The starting design is a 126-residue nanobody that sits against a VRR-NUC domain-containing protein, with all three CDR loops touching it.

Target sequence: MAAEKNFENRVKAYLKSKGVWYIKYWGGARFTKSGIPDLLACVNGKFVAIELKAPNGKPSELQLYTIEQIKKAGGKAFVLYPKDFNKFKEWMEHEM

Starting nanobody: QVQLQESGGGLVQAGGSLRLSCAASGSIRPLNPFGWYRQAPGKEREFVAGITHVDSPNYADSVKGRFTISRDNAKNTVYLQMNSLKPEDTAVYYCAVLRPSVSLTIDYSESRVDYWGQGTQVTVSS

A model of the two together, with the target as the first chain:
Amino acid sequence: MAAEKNFENRVKAYLKSKGVWYIKYWGGARFTKSGIPDLLACVNGKFVAIELKAPNGKPSELQLYTIEQIKKAGGKAFVLYPKDFNKFKEWMEHEM
Amino acid sequence: QVQLQESGGGLVQAGGSLRLSCAASGSIRPLNPFGWYRQAPGKEREFVAGITHVDSPNYADSVKGRFTISRDNAKNTVYLQMNSLKPEDTAVYYCAVLRPSVSLTIDYSESRVDYWGQGTQVTVSS
């Protein structure tokens, strides 16, 4: 969706401006894993996975399971909505 | 079932510091947020501080800059460092576990609390 893509671009621009290493995970190709968050980053040596959603988007059950598994492995993963972008920037400043 | 045991309360002079601990045991989910709430005599229980599964903190305005919430991921233990204590901070402090959430931020209203601790008394003398 255009709104989600525009939000993704804002988040990516922020990460680039802070020098954060990240990739966008391409989940639509054959043989890729499902439920993987959109952005995978290394923040101060920590694995951080961010699932981006448009304001009315809901995470799938597989996305929820994946977030839980990342947490169990010692990483950080969460769903991020546009309304939380300023809190996300604050959180990133603390984590960096 | 989840059990929460607070510790670290006590009597302290105004301007002093205390560190509360909350040890959680039982069926804790990886995505459970934790909160600290307090109740002074004759008042309603109020939110003090909360922390999500990604360590995103939130504070009541009355404690911002003075209190710090943190957690030890290995021990399912949550801490509240309370600095620059005032007599109005006197209350019973409760640890709470909230329903799981995948979001960076959550609503800390008591309706979202799944489990409460027994409470620990904090008394700040002038």

Numbering runs sequentially along each chain, not by an antibody scheme. CDR1 lies on the target helix bearing Glu68 and Lys71. CDR2 reaches the target's Lys76 and Trp91, while CDR3 meets the target strand around Val79 and the helix bearing Phe88. All structures and outcomes here are computed rather than measured, with each substitution's effect inferred from a prediction of the interface. Each mutant is compared with the parent, the best design so far.

## Mutant 1: H53F/D55K

In CDR2, His53 hydrogen-bonds to target Lys71 and Ala77, and Asp55 forms a salt bridge with target Lys76. Replacing both is predicted to be severely damaging. No reliable pose emerges. Lysine may repel Lys76, and phenylalanine has no polar ring atoms, but the two effects cannot be separated.

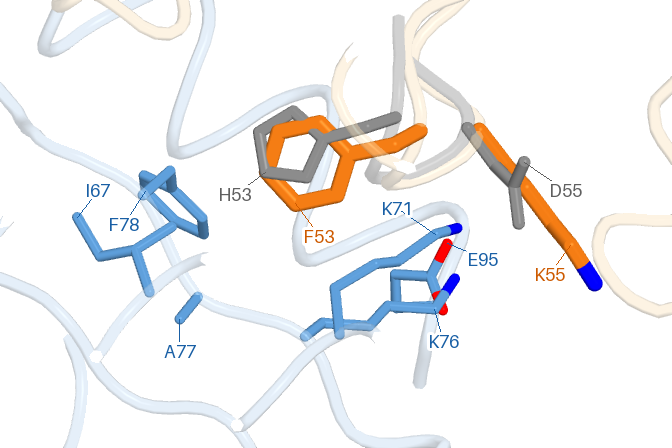
H53F/D55K overlaid on the parent's pose, with old side chains gray, new ones orange and target residues, including Lys71, Lys76 and Ala77, blue. Only one of the repeated predictions is pictured each time, with dashes for its possible hydrogen bonds; a bond that most other predictions lack is treated as absent in the text.

## Mutant 2: L104G

Leu104 in CDR3 nestles among target Phe78, Lys87, Phe88 and Trp91. With glycine, predicted binding is far weaker. The model cannot place the binder with confidence, probably because this largely aromatic pocket is left empty.

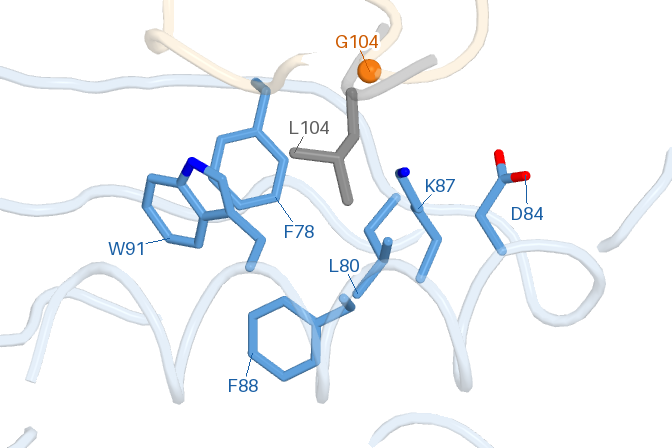
L104G overlaid on the parent's pose, beside target Phe78, Phe88 and Trp91.

## Mutant 3: P30E/V54I/D55E/L104P

Pro30 in CDR1 rests on target Glu68, Lys71 and Lys72, and Val54 in CDR2 on target Lys76, Phe78 and Trp91. The salt-bridging Asp55 and pocket-filling Leu104 change too. Predicted affinity is much lower, and the pose is uncertain. Proline probably fills the pocket poorly, though any of the four could contribute.

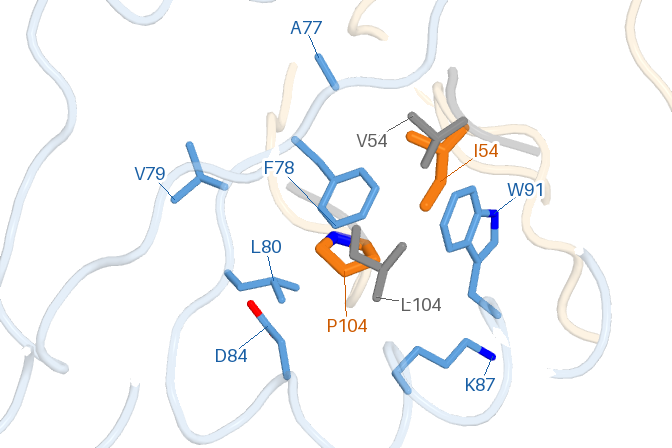
L104P and V54I near target Phe78, Val79 and Trp91.

## Mutant 4: V54I/L104V

Val54 and Leu104 both touch target Phe78 and Trp91. Lengthening one and shortening the other is predicted to be damaging. Without a dependable pose, we can only suspect that hydrophobicity is insufficient and shape matters too.

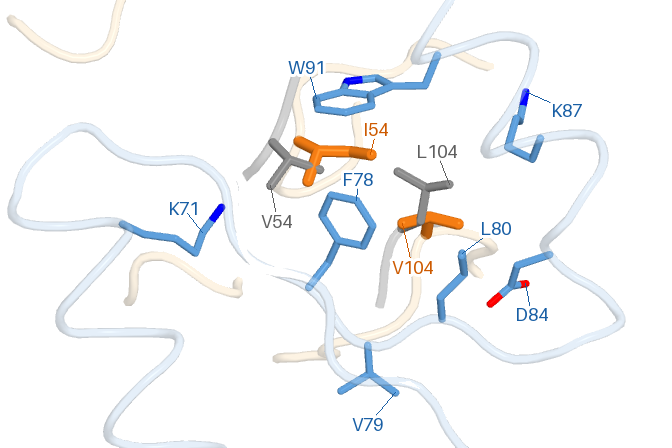
L104V and V54I around target Phe78 and Trp91.

## Mutant 5: D55Y

Here Asp55, the partner of target Lys76, changes alone. Predicted binding is much weaker with tyrosine. No convincing complex forms, plausibly because a bulky neutral ring cannot replace the charge pairing.

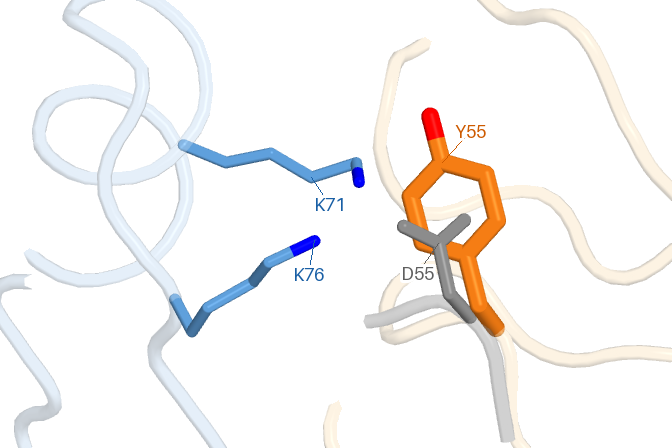
D55Y beside target Lys71 and Lys76.

## Mutant 6: V102P

Val102 in CDR3 contacts target Leu64, Ile67 and Val79, and hydrogen-bonds backbone to backbone with Val79. Proline is predicted to be advantageous, and this mutant becomes the parent. Pro102 keeps the Leu64 and Val79 contacts, including the hydrogen bond, while the binder's Leu104 gains its own backbone bond to Val79. The ring may hold the loop in a shape suited to pairing with the strand.

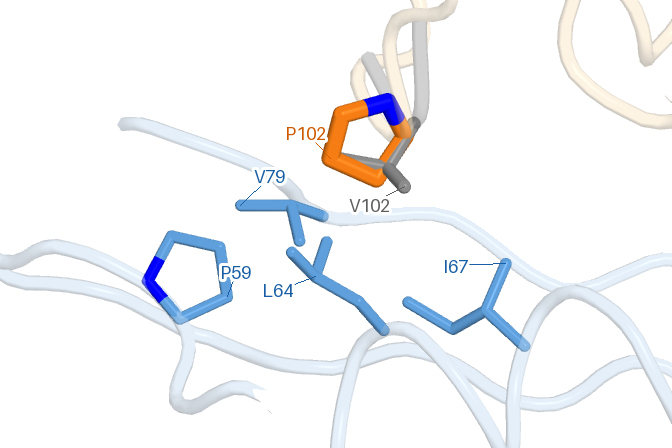
V102P among target Leu64, Ile67 and Val79.

## Mutant 7: R29H/S56Y

Arg29 in CDR1 forms a salt bridge with target Glu68, while Ser56 in CDR2 only grazes target Trp91. Predicted affinity is higher, so both substitutions are carried forward. His29 lies against Glu68 and hydrogen-bonds to it. Tyr56 covers target Lys87 and Trp91 and hydrogen-bonds to target Glu90. That added surface is a plausible cause, although neither substitution is tested alone.

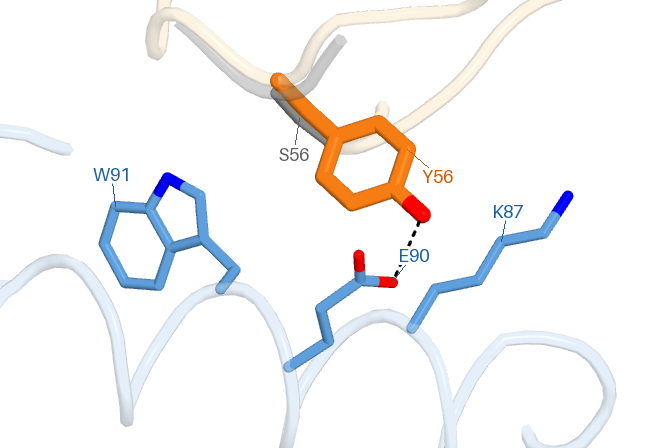
S56Y with target Lys87, Glu90 and Trp91.

## Mutant 8: V54T/Y56F/S103R/L104M

Val54, Tyr56 and Leu104 surround target Trp91, and Ser103 in CDR3 brushes target Phe78, Val79 and Tyr81. Predicted binding is weaker, and the parent stays. Met104 preserves the pocket contacts, but Thr54 packs less extensively and Phe56 lacks the hydrogen bond to target Glu90. Arg103 pairs with target Asp84 while approaching the like-charged Lys83. The losses may outweigh the new salt bridge.

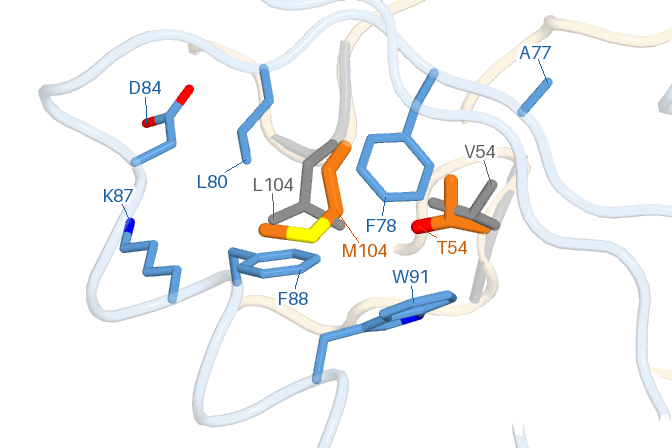
L104M and V54T near target Phe78, Phe88 and Trp91.

## Mutant 9: H29Y/L104I

His29 bonds to target Glu68, and Leu104 fills its pocket, now also touching target Leu80. The pair is predicted to be highly damaging. Tyr29 finds no lasting contact, and Ile104 retains only target Phe78 and Phe88. Branching nearer the backbone may spoil the fit, though the loss at position 29 could matter as well.

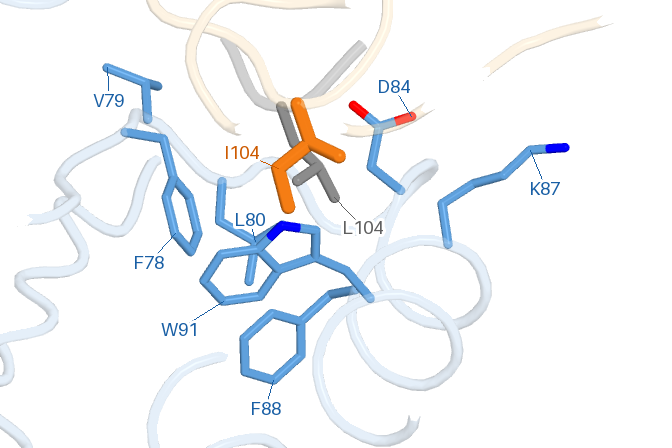
L104I facing target Phe78, Leu80, Phe88 and Trp91.

## Mutant 10: P102L

Pro102 sits on target Leu64 and Val79, bonded to the latter's backbone. Leucine makes predicted affinity far lower. It shifts to target Pro59 and Tyr81, the backbone bond disappears, and the binder's Leu31 leaves target Ile67 and Glu68. Since valine and proline both fit here, leucine is probably too long.

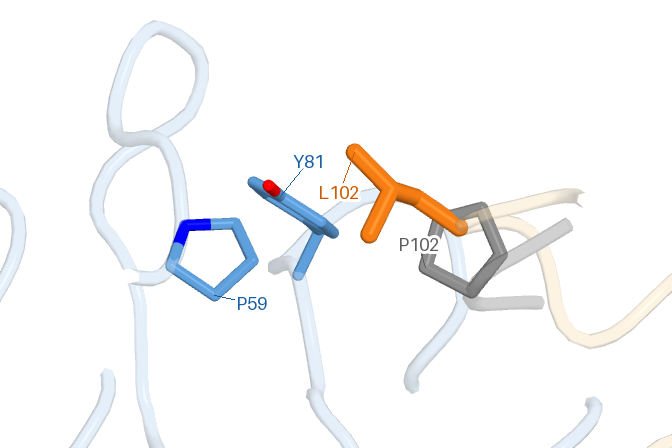
P102L near target Pro59 and Tyr81, with the parent overlaid on the new pose.

## Mutant 11: V54Y

Val54 tucks against target Lys76, Phe78 and Trp91, with a backbone hydrogen bond to Trp91. Tyrosine is predicted to be very damaging. The binder has no clear placement, suggesting too little room for a large ring.

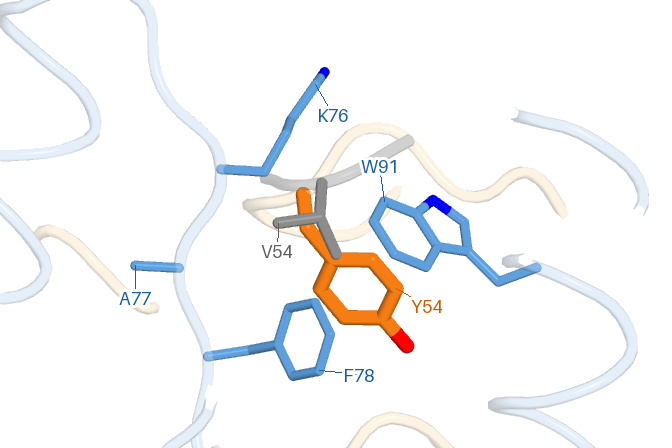
V54Y beside target Lys76, Phe78 and Trp91.

## Mutant 12: D55S/Y56H/P102F/L104V

Asp55 and Tyr56 bond to target Lys76 and Glu90, Pro102 to target Val79, and Leu104 occupies the pocket. Changing all four leaves predicted binding far weaker. The pose is unresolved, so the lost charge, the bulk at 102 and the smaller side chains at 56 and 104 all remain suspects.

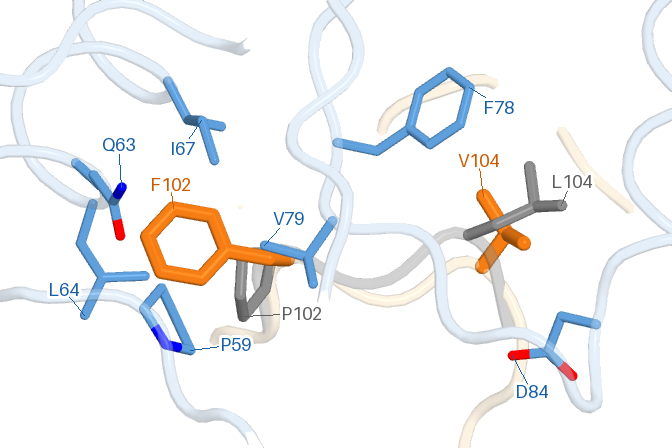
P102F and L104V overlaid on the parent's pose, near target Leu64, Phe78 and Val79.

## Mutant 13: L104H

Leu104 contacts target Phe78, Leu80, Lys87, Phe88 and Trp91. With histidine, predicted affinity is sharply lower. His104 hydrogen-bonds to the Phe88 backbone but packs against only the two phenylalanines. One polar bond apparently cannot repay the lost hydrophobic contact.

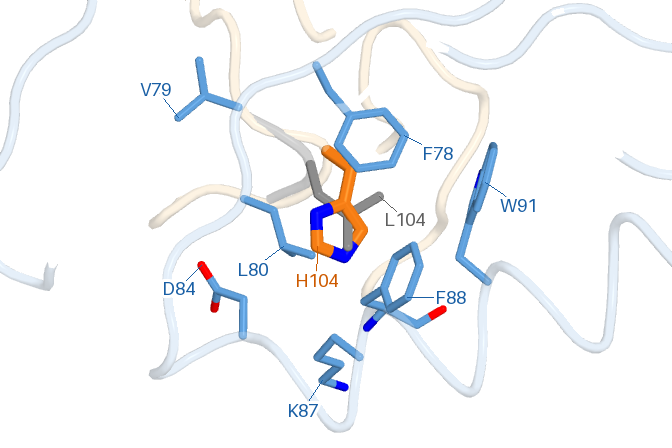
L104H with target Phe78, Phe88 and Trp91.

## Mutant 14: L104V

Leu104, lodged between target Phe78 and Phe88, is shortened by one carbon. This is predicted to be strongly damaging. No trustworthy pose remains, and valine likely cannot reach across the pocket.

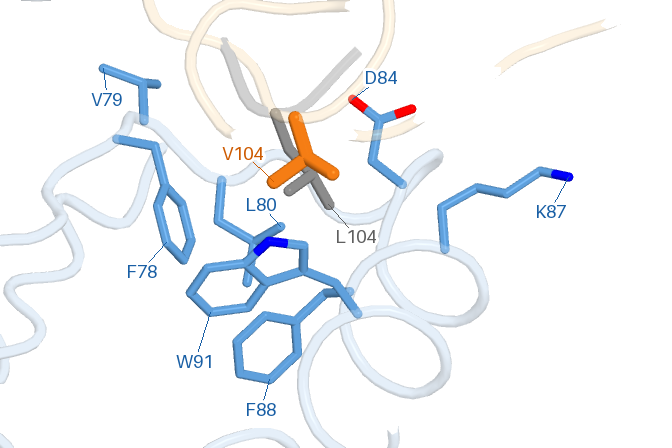
L104V facing target Phe78, Leu80 and Phe88.

## Mutant 15: D55E/P102A/S103K/L104K

Asp55 pairs with target Lys76, while Pro102, Ser103 and Leu104 run from target Val79 into the pocket. Predicted binding is much weaker, with no settled pose. Burying lysine's charge at 104 is a likely cost, but it is not isolated.

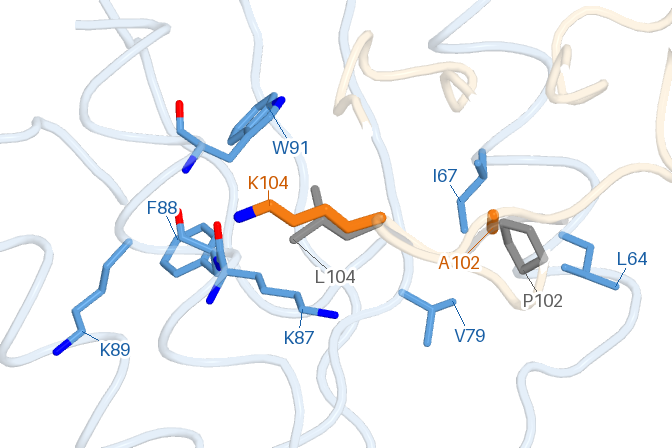
P102A and L104K overlaid on the parent's pose, near target Val79, Phe88 and Trp91.

## Mutant 16: N32Y/T52N/N58Q/S103D

Asn32 in CDR1 and Thr52 and Asn58 in CDR2 make no persistent target contact, and Ser103 only skims the target around Val79. The combination is predicted to be advantageous and becomes the parent. The new side chains engage the target no more than the old ones, so their contacts do not explain the gain. The effect may be indirect, as the binder's Thr105 gains a hydrogen bond to target Lys83 and packing against target Asp84.

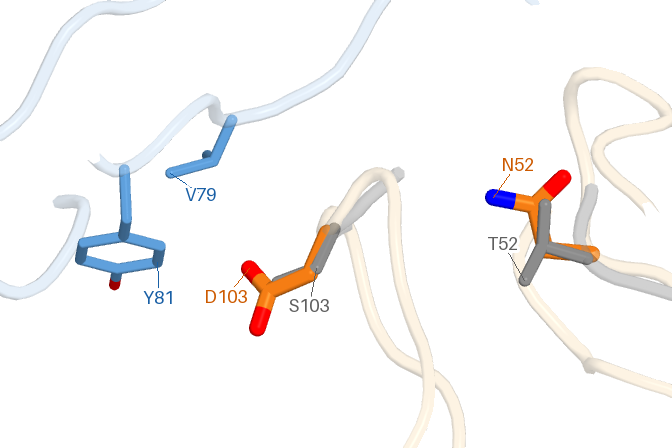
S103D and T52N, shown with target Val79 and Tyr81.

## Mutant 17: P30Y/L31T/P102V/D103E

Pro30 and Leu31 lie along the target helix at Glu68, Pro102 bonds to target Val79, and Asp103 lightly touches target Tyr81. Predicted affinity is far lower, and the substitutions are dropped. Tyr30 loses Glu68, Thr31 nearly loses contact altogether, and Glu103 approaches the like-charged target Asp84. Val102 keeps proline's contacts but may give up its rigidity. Several costs probably add up.

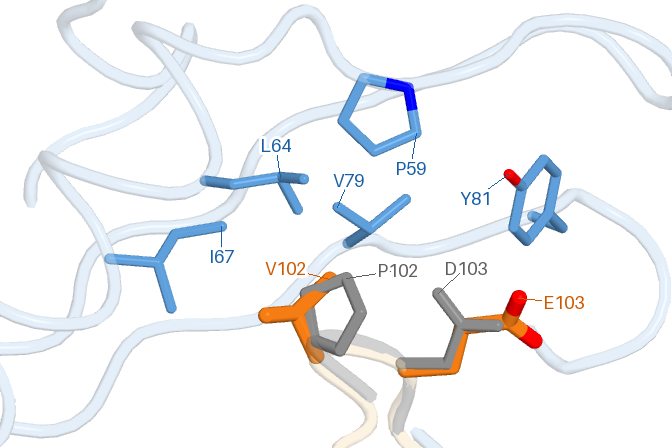
P102V and D103E near target Leu64, Val79 and Tyr81.

## Mutant 18: H29N/Y56Q/L104D/T105V

His29 and Tyr56 hydrogen-bond to target Glu68 and Glu90, Leu104 fills the pocket, and Thr105 bonds to target Lys83 and Asp84. The set is predicted to be severely damaging, and no credible pose appears. Aspartate would put charge among aromatic rings and valine lacks threonine's hydroxyl, though neither can be singled out.

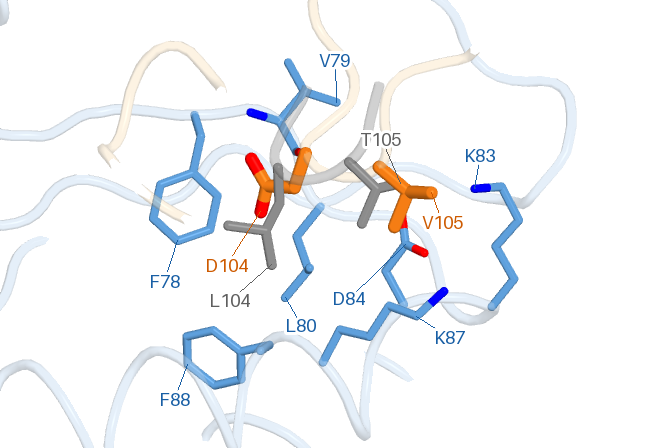
L104D and T105V overlaid on the parent's pose, near target Phe78, Lys83, Asp84 and Phe88.

## What the target wants

The best design is mutant 16, carrying R29H/N32Y/T52N/S56Y/N58Q/V102P/S103D. Its modelled interface is confident, and its predicted binding is far stronger than the starting design's.

Final nanobody: QVQLQESGGGLVQAGGSLRLSCAASGSIHPLYPFGWYRQAPGKEREFVAGINHVDYPQYADSVKGRFTISRDNAKNTVYLQMNSLKPEDTAVYYCAVLRPSPDLTIDYSESRVDYWGQGTQVTVSS

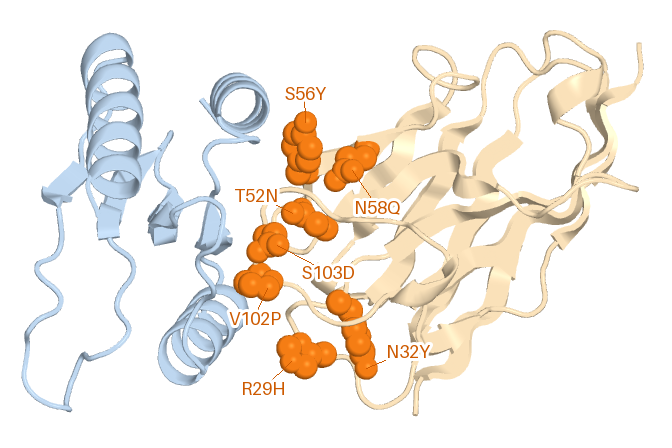
The final complex, with the target pale blue, the binder pale orange and side chains that differ from the start as orange spheres.

The predictions favor a hydrophobic center built on three binder positions. Leucine at 104 fills the pocket lined by target Phe78, Leu80, Phe88 and Trp91. Every mutant replacing it fares worse, with glycine, valine and histidine each tested alone. Position 102 suits a compact residue, preferably proline, that preserves backbone pairing with target Val79. Position 54 suits the small valine beside target Phe78 and Trp91.

Around this center, the predictions favor Asp55 opposite target Lys76. With less direct evidence, they also favor Tyr56 against target Glu90 and Trp91, hydrogen bonds from His29, His53 and Thr105, and nonpolar Pro30 and Leu31 on the target's Glu68 helix. They argue against bulk at 54 and 102, against losing the negative charge at 55, and against shortening Leu104 or making it polar.